# Mutating a nanobody against ribosomal protein bL21

Target, bacterial large ribosomal subunit protein bL21: MYAILETGGLQFKVTKGEVLKIPKLGTEPKEEVVFEKILLAAEKDKILIGKPYIKGAKVTAEVLANGKSPKVIVFKFKRRVKYRRKRGHRQDYTEIKINEIKLPKA

Starting nanobody (VHH): QVQLQESGGGLVQAGGSLRLSCAASGRIYSLLTMGWFRQAPGKEREFVAAINLVSGKTYDADSVKGRFAISRDNAKNTVYLQMNSLKPEDTAVYYCAAARISRKYWPERRVNYWGQGTQVTVSS

Folding the sequences together gives this model.
Amino acid sequence: MYAILETGGLQFKVTKGEVLKIPKLGTEPKEEVVFEKILLAAEKDKILIGKPYIKGAKVTAEVLANGKSPKVIVFKFKRRVKYRRKRGHRQDYTEIKINEIKLPKA
Amino acid sequence: QVQLQESGGGLVQAGGSLRLSCAASGRIYSLLTMGWFRQAPGKEREFVAAINLVSGKTYDADSVKGRFAISRDNAKNTVYLQMNSLKPEDTAVYYCAAARISRKYWPERRVNYWGQGTQVTVSS
């Protein structure tokens, strides 16, 4: 079974027990959080599709850590002078472990 | 916004029982935890019990363990605190609390919504 949740303006395909990094939440390690914006859920041959969200569906997750991603080097080329310029940028993230994918009762 | 309404407080003799109720309304779909804090005269507000609204897992403070039980009615967005074997030191204003997170040691600073409070008085 998997679900597609939306958080931080991005979408993530998740399964129970999966560990992933998402845009920073205002949370602390060892807290459990809930995601209510669930676009789709699939279990074997059953698919629920939200319009845009599945009413009553929830995904819960444990917060493992907050941090910053590794630096991303961006190369730029100037029109008059061709050279490469290094620029580092790090994004804040929250690492989570998926606990439950709970679907509404029929 | 979420609104919390407590009921069921009152005066009771030591050794007696009382059941508190807290009904939630408004934007309740984002909540993960509901529970109870209490504040005795001249003391800081302290955690009593909480329930995770998804898993149903409960937590209670050591001071009330074995005597108080938190439960919920899934259909009514209501949680209950059954208080048994009441002692004079349980005398306090009891506040319903709700949060968008859940954790084992629920600190007051992580509460998102509070009720108005209901008085519980345990006479000796």
């Amino acid at each position: 079974m998997y679900a597609i949740l939306e958080t931080g303006g991005l979408q993530f395909k998740v399964t129970k027990g999966e560990v992933l990094k998402i845009p920073k939440l205002g949370t602390e390690p060892k807290e459990e959080v809930v995601f209510e914006k669930i676009l789709l859920a699939a279990e074997k041959d059953k698919i629920l599709i939200g319009k845009p969200y599945i009413k009553g569906a929830k995904v819960t997750a444990e917060v493992l850590a907050n941090g910053k991603s590794p630096k991303v080097i961006v190369f730029k080329f100037k029109r008059r002078v061709k050279y490469r310029r290094k620029r580092g940028h790090r994004q804040d993230y929250t690492e989570i472990k998926i606990n439950e994918i709970k679907l509404p009762k029929a | 916004q979420v609104q919390l309404q407590e009921s069921g407080g009152g005066l009771v003799q030591a050794g007696g029982s009382l059941r508190l109720s807290c009904a939630a309304s408004g934007r309740i779909y984002s909540l993960l935890t509901m529970g109870w804090f209490r504040q005795a005269p001249g003391k800081e507000r302290e955690f009593v019990a909480a329930i995770n609204l998804v898993s149903g897992k409960t937590y209670d403070a050591d001071s009330v363990k074995g005597r108080f039980a938190i439960s919920r009615d899934n259909a009514k967005n209501t949680v209950y605190l059954q208080m048994n074997s009441l002692k004079p030191e349980d005398t306090a204003v009891y506040y319903c609390a709700a949060a968008r997170i859940s954790r084992k040691y629920w600190p007051e600073r992580r509460v998102n919504y509070w009720g108005q409070g209901t008085q519980v008085t345990v006479s000796s």

The site was an acidic stretch of the target, with E31, E32, V33 and V34 on a strand and E28 and E36 in flanking loops. Nearby strands added K58, T60, E100 and K102. Numbering is sequential along each chain, with no antibody scheme. All structures and outcomes were computed, and none was checked by experiment.

## Trial 1: Y29→L/Y105→G

Binder Y29, in CDR1, rested against target E36, while Y105, in CDR3, made no lasting contact. Y29→L/Y105→G seemed to help predicted binding, and became the running best.

L29 only grazed target E36, G56 and K58, and G105 remained uninvolved. These contacts did not explain the gain.

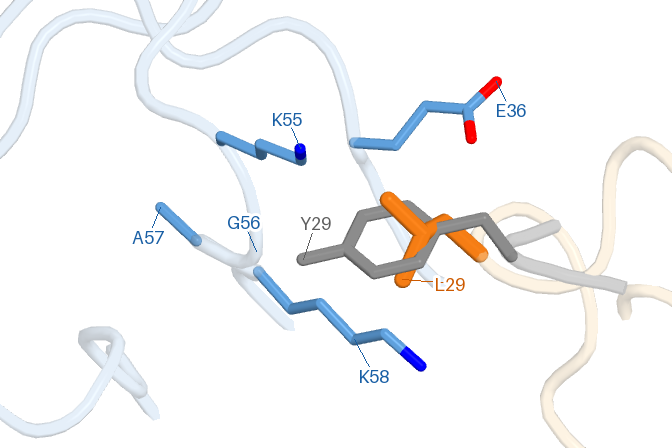
Y29→L near target E36, G56 and K58, with the old side chain gray, the new one orange and target residues blue. Here and below, any dashes link polar atoms that lie close in one sampled model; the discussion ignores those that don't recur across predictions.

## Trial 2: S30→R/S102→Y

Binder S30 now brushed target V34 and E36, and S102, in CDR3, shared a backbone-to-backbone hydrogen bond with target E32. Predicted affinity after S30→R/S102→Y improved, so both mutations were carried forward.

R30 made the same light contacts, and Y102 kept the bond, which needs no particular side chain. Arginine may have suited the acidic surroundings, but neither mutation could be credited separately.

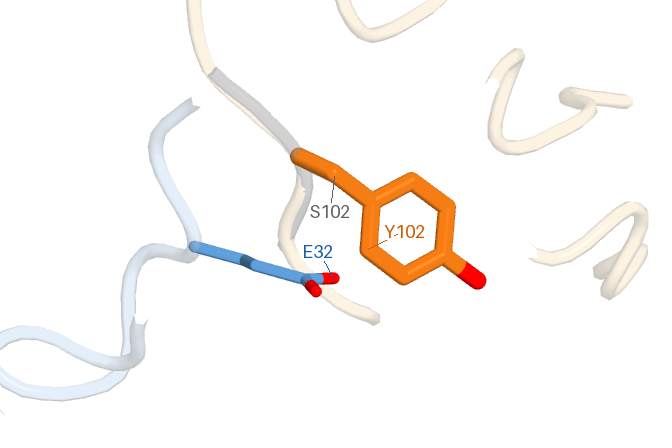
S102→Y beside target E32.

## Trial 3: I101→K/Y102→K

Binder I101 lay against target E31, next to Y102's backbone bond with E32. I101→K/Y102→K sharply decreased computed affinity.

No reliable binding arrangement emerged. Despite their complementary charge, the lysines may have lacked the compact nonpolar surface to seat this part of CDR3.

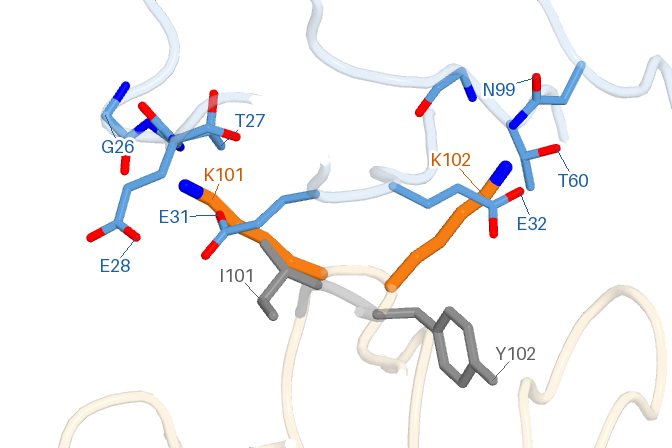
I101→K/Y102→K laid onto the earlier pose, near target E28, E31 and E32.

## Trial 4: R30→K/V54→E

Binder R30 skimmed target V34 and E36. V54, in CDR2, sat against target T60 and hydrogen-bonded to the backbone of target K102. With R30→K/V54→E, the complex was predicted to form much less readily.

Yet the binder's K30 hydrogen-bonded to target E36's backbone, and E54 lay against target K58 and T60, forming salt bridges with K58 and K102. Position 54 lost its backbone bond, and stripping water from a carboxylate may have cost more than the bridges repaid.

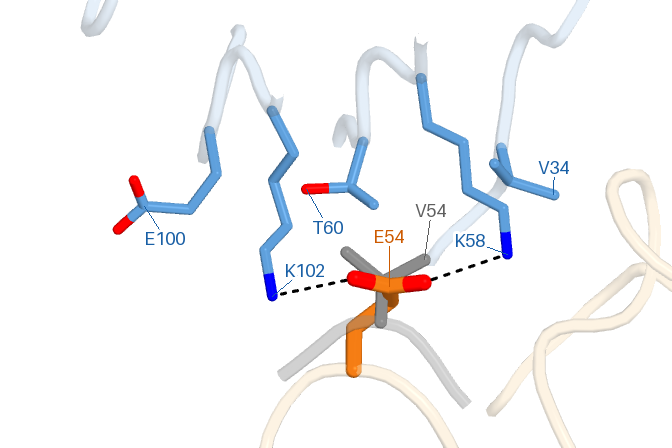
V54→E among target K58, T60, E100 and K102.

## Trial 5: R30→P/R110→N

Binder R30 was peripheral, whereas R110, in CDR3, formed a salt bridge with target E31. With R30→P/R110→N in place, modelled binding was far weaker than for the running best.

The nanobody's placement became uncertain. Neutral asparagine cannot make that bridge, and proline may also have distorted CDR1.

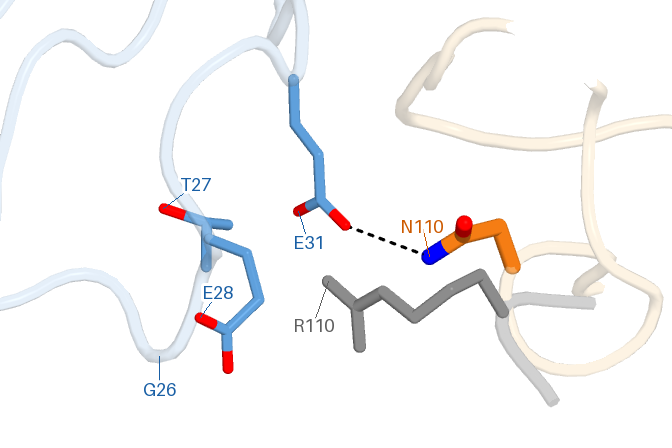
R110→N near target G26, E28 and E31.

## Trial 6: L32→I/I101→Q

Binder L32, in CDR1, covered target E32, V33 and V34, and I101 leaned on E31. L32→I/I101→Q appeared to hurt predicted binding badly.

No convincing complex resulted. The first mutation only shifted a branch, while the second made a nonpolar contact residue polar, so glutamine was the likelier cause.

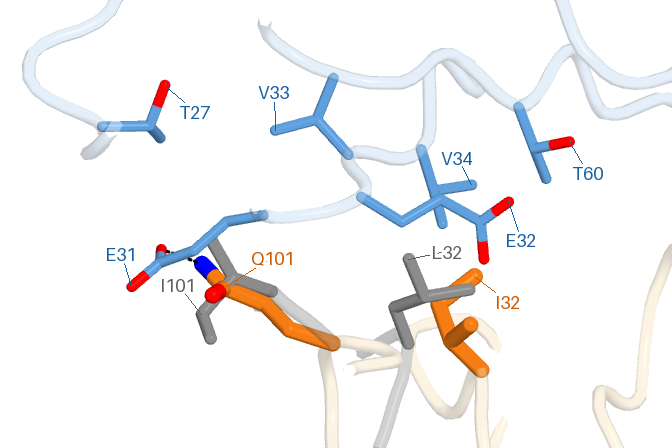
L32→I/I101→Q beside target E31, E32, V33 and V34.

## Trial 7: V54→K/I101→Y

Binder V54 met target T60 and K102, and I101 met E31. Expected affinity after V54→K/I101→Y was greatly reduced.

The variant had no dependable docking position. Lysine may have been repelled by target K58 and K102, and tyrosine may have been too bulky against the strand.

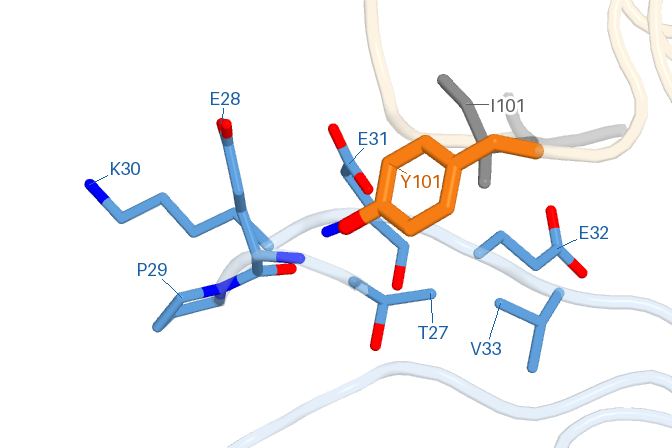
I101→Y laid onto the earlier pose, near target T27, E31 and V33.

## Trial 8: L32→Q/V54→Y

Binder L32 spanned target E32 through V34, with V54 against T60. L32→Q/V54→Y lowered predicted affinity by a wide margin.

The interface could not be modelled with confidence. Glutamine probably suited the target's valines poorly, and tyrosine may have crowded T60.

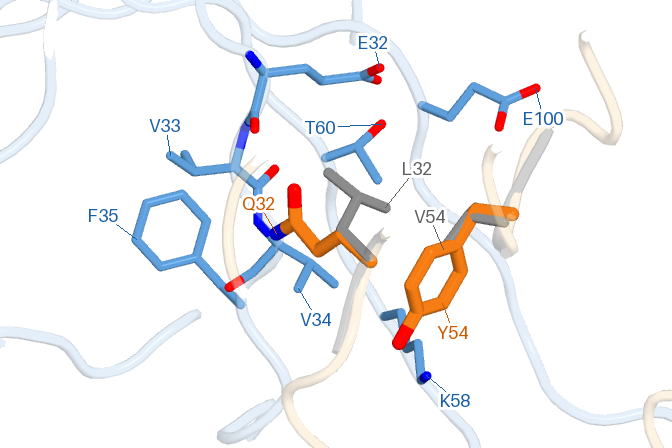
L32→Q/V54→Y laid onto the earlier pose, near target V33, V34 and T60.

## Trial 9: S55→D/Y102→R

Binder S55, in CDR2, lightly touched target E100, and Y102 bonded to E32's backbone. After S55→D/Y102→R, the complex was expected to form far less readily.

Its geometry was unresolved. Aspartate could have repelled target E100, or arginine could have unsettled the backbone pairing.

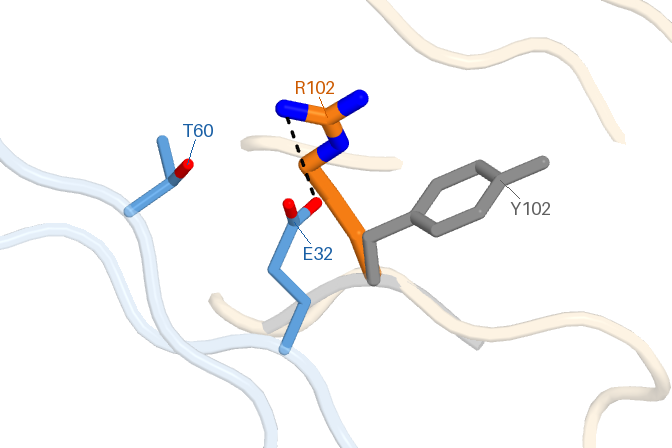
Y102→R near target E32 and T60.

## Trial 10: L29→F/I101→V

In the running best, binder L29 had settled against target E36, and I101 against E31. With L29→F/I101→V, predicted binding was weaker, though the drop was not drastic.

F29 and V101 kept the same partners. Valine is one carbon smaller and may have covered E31 less well, although phenylalanine could also have contributed.

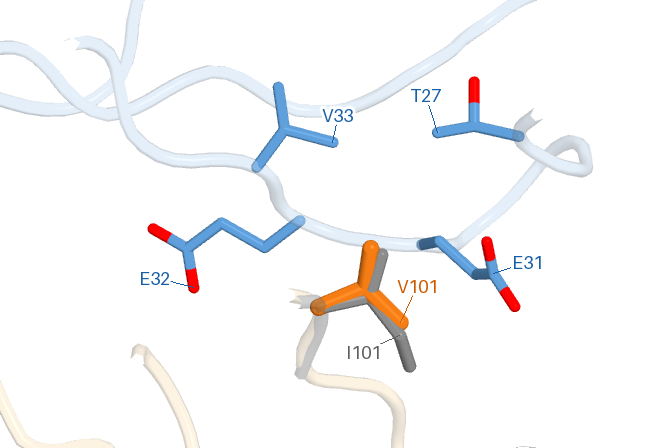
I101→V beside target T27, E31 and V33.

## Trial 11: R30→F/L32→K

Binder R30 glanced off target V34 and E36, while L32 nestled against E32, V33 and V34. R30→F/L32→K seemed to do serious harm to predicted binding.

No trustworthy arrangement was found. Lysine plausibly put a charge against the target's valines, while phenylalanine removed one near E36.

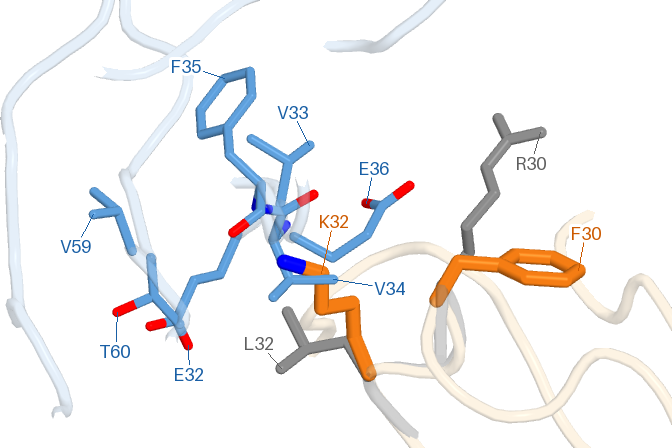
R30→F/L32→K laid onto the earlier pose, near target V33, V34 and E36.

## Trial 12: R100→P/Y102→F

Binder R100, in CDR3, grazed target E32 through V34, and Y102 held the backbone bond to E32. Computed affinity after R100→P/Y102→F fell steeply.

P100 and F102 retained those contacts, leaving the loss unexplained. Proline's rigidity, the missing charge or the missing hydroxyl might each have mattered.

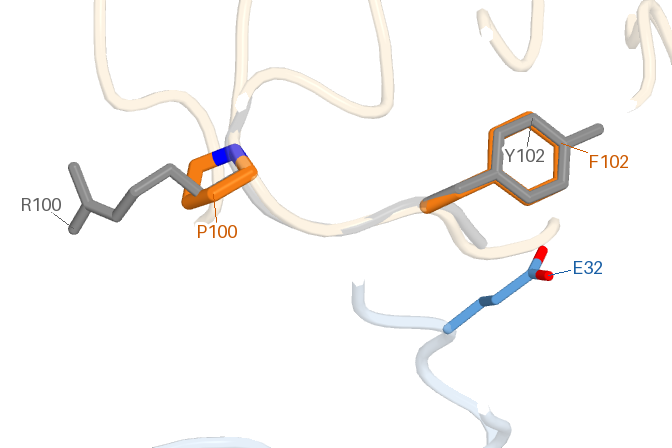
R100→P/Y102→F near target E32.

## Trial 13: R30→W/R109→M

Binder R30 sat at the fringe of target V34 and E36, and R109, in CDR3, formed a salt bridge with target E28. R30→W/R109→M greatly decreased modelled affinity.

The binding orientation was left in doubt. Methionine cannot pair with a glutamate's charge, and losing two arginines probably reduced attraction to this acidic surface.

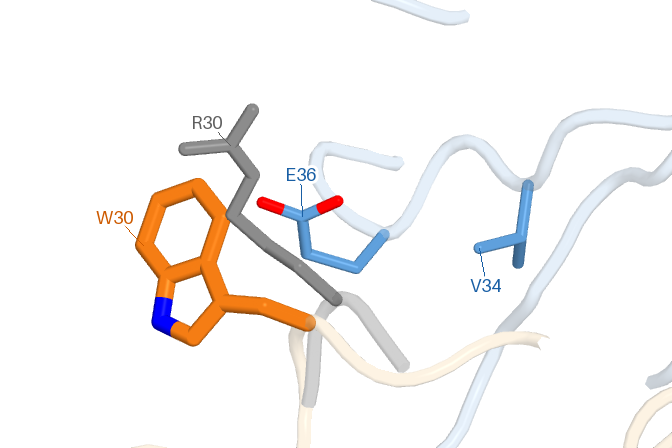
R30→W laid onto the earlier pose, near target V34 and E36.

## Trial 14: L29→K/R109→M

Binder L29 rested on target E36, and R109 paired with E28. Given L29→K/R109→M, the complex was predicted to form much less readily.

Again no credible complex emerged, although net charge was preserved. R109→M was shared with trial 13, suggesting that the E28 bridge itself mattered, though it was never tried alone.

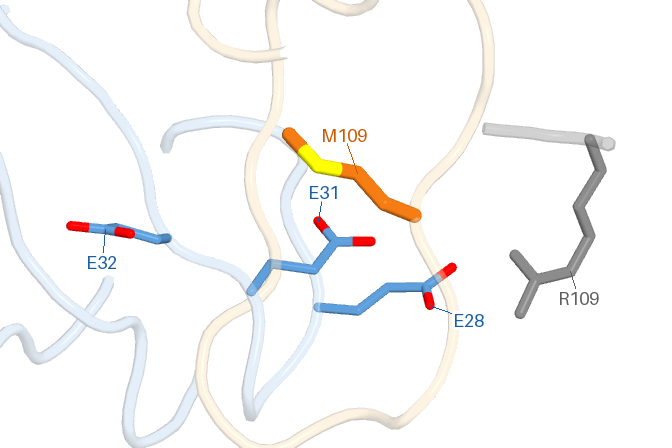
R109→M laid onto the earlier pose, near target E28, E31 and E32.

## Trial 15: L29→F/L32→I

Binder L29 contacted target E36, and L32 contacted E32 through V34. With L29→F/L32→I in place, predicted binding was about the same as for the running best, which was retained.

Both replacements kept their partners, presumably because they stayed hydrophobic. Their tolerance here pointed toward position 101 as the source of the losses in trials 6 and 10.

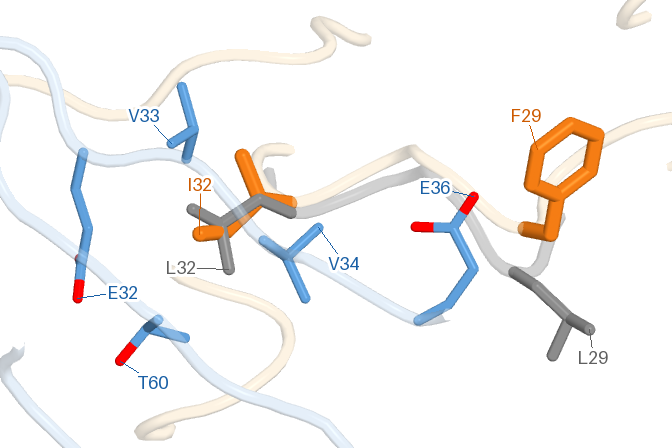
L29→F/L32→I beside target E32, V33, V34 and E36.

## Trial 16: L32→A/R110→K

Binder L32 lay across target E32 through V34, and R110 bridged to E31. L32→A/R110→K appeared to hurt predicted binding severely.

The nanobody could not be placed reliably. Alanine probably left a gap over the valines, and lysine, though still positive, lacks arginine's reach and forked hydrogen bonding.

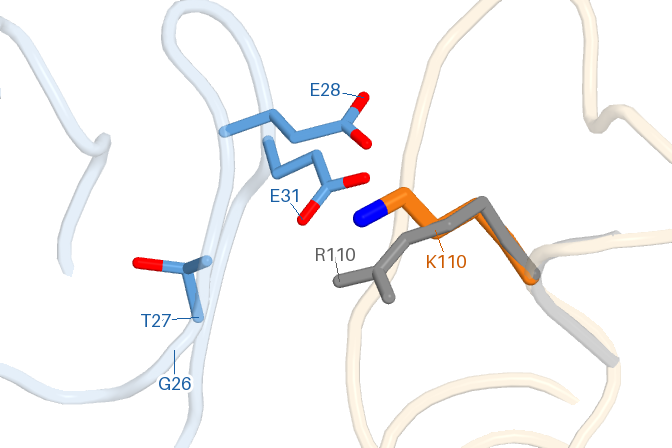
R110→K laid onto the earlier pose, near target G26, E28 and E31.

## The best design and what bL21 wants

The overall best came from trial 2 and carried Y29→L/S30→R/S102→Y/Y105→G. Its predicted binding was far better than the starting nanobody's, with moderate confidence in the modelled interface.

Final sequence: QVQLQESGGGLVQAGGSLRLSCAASGRILRLLTMGWFRQAPGKEREFVAAINLVSGKTYDADSVKGRFAISRDNAKNTVYLQMNSLKPEDTAVYYCAAARIYRKGWPERRVNYWGQGTQVTVSS

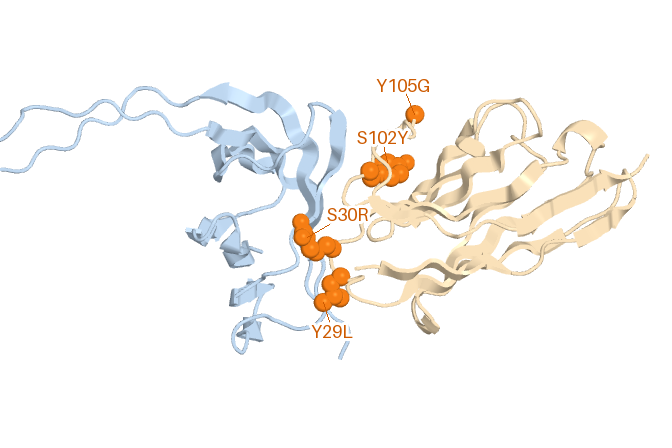
The final complex, with the target pale blue, the binder pale orange and side chains differing from the start as orange spheres.

Because mutations came in pairs, individual preferences remain inferences. The predictions favored binder arginines facing the target's glutamates: R109 and the never-mutated R103 at E28, and R110 at E31. Target E32 was held by hydrogen bonds from binder N52, also untested, and from the backbone of position 102, where the best design had tyrosine.

Around those polar contacts, the predictions favored well-fitted hydrophobic side chains on the binder: isoleucine at 101 against target E31, leucine or isoleucine at 32 over E32 through V34, valine at 54 against T60, and leucine or phenylalanine at 29 beside E36.

They argued against charged, polar or aromatic replacements at binder positions 54 and 101, and against shrinking or polarizing 32. Every variant that gave up R30, R100, R109 or R110 also fared much worse. Even on this acidic site, the predictions did not reward positive charge placed where a hydrophobic contact had been.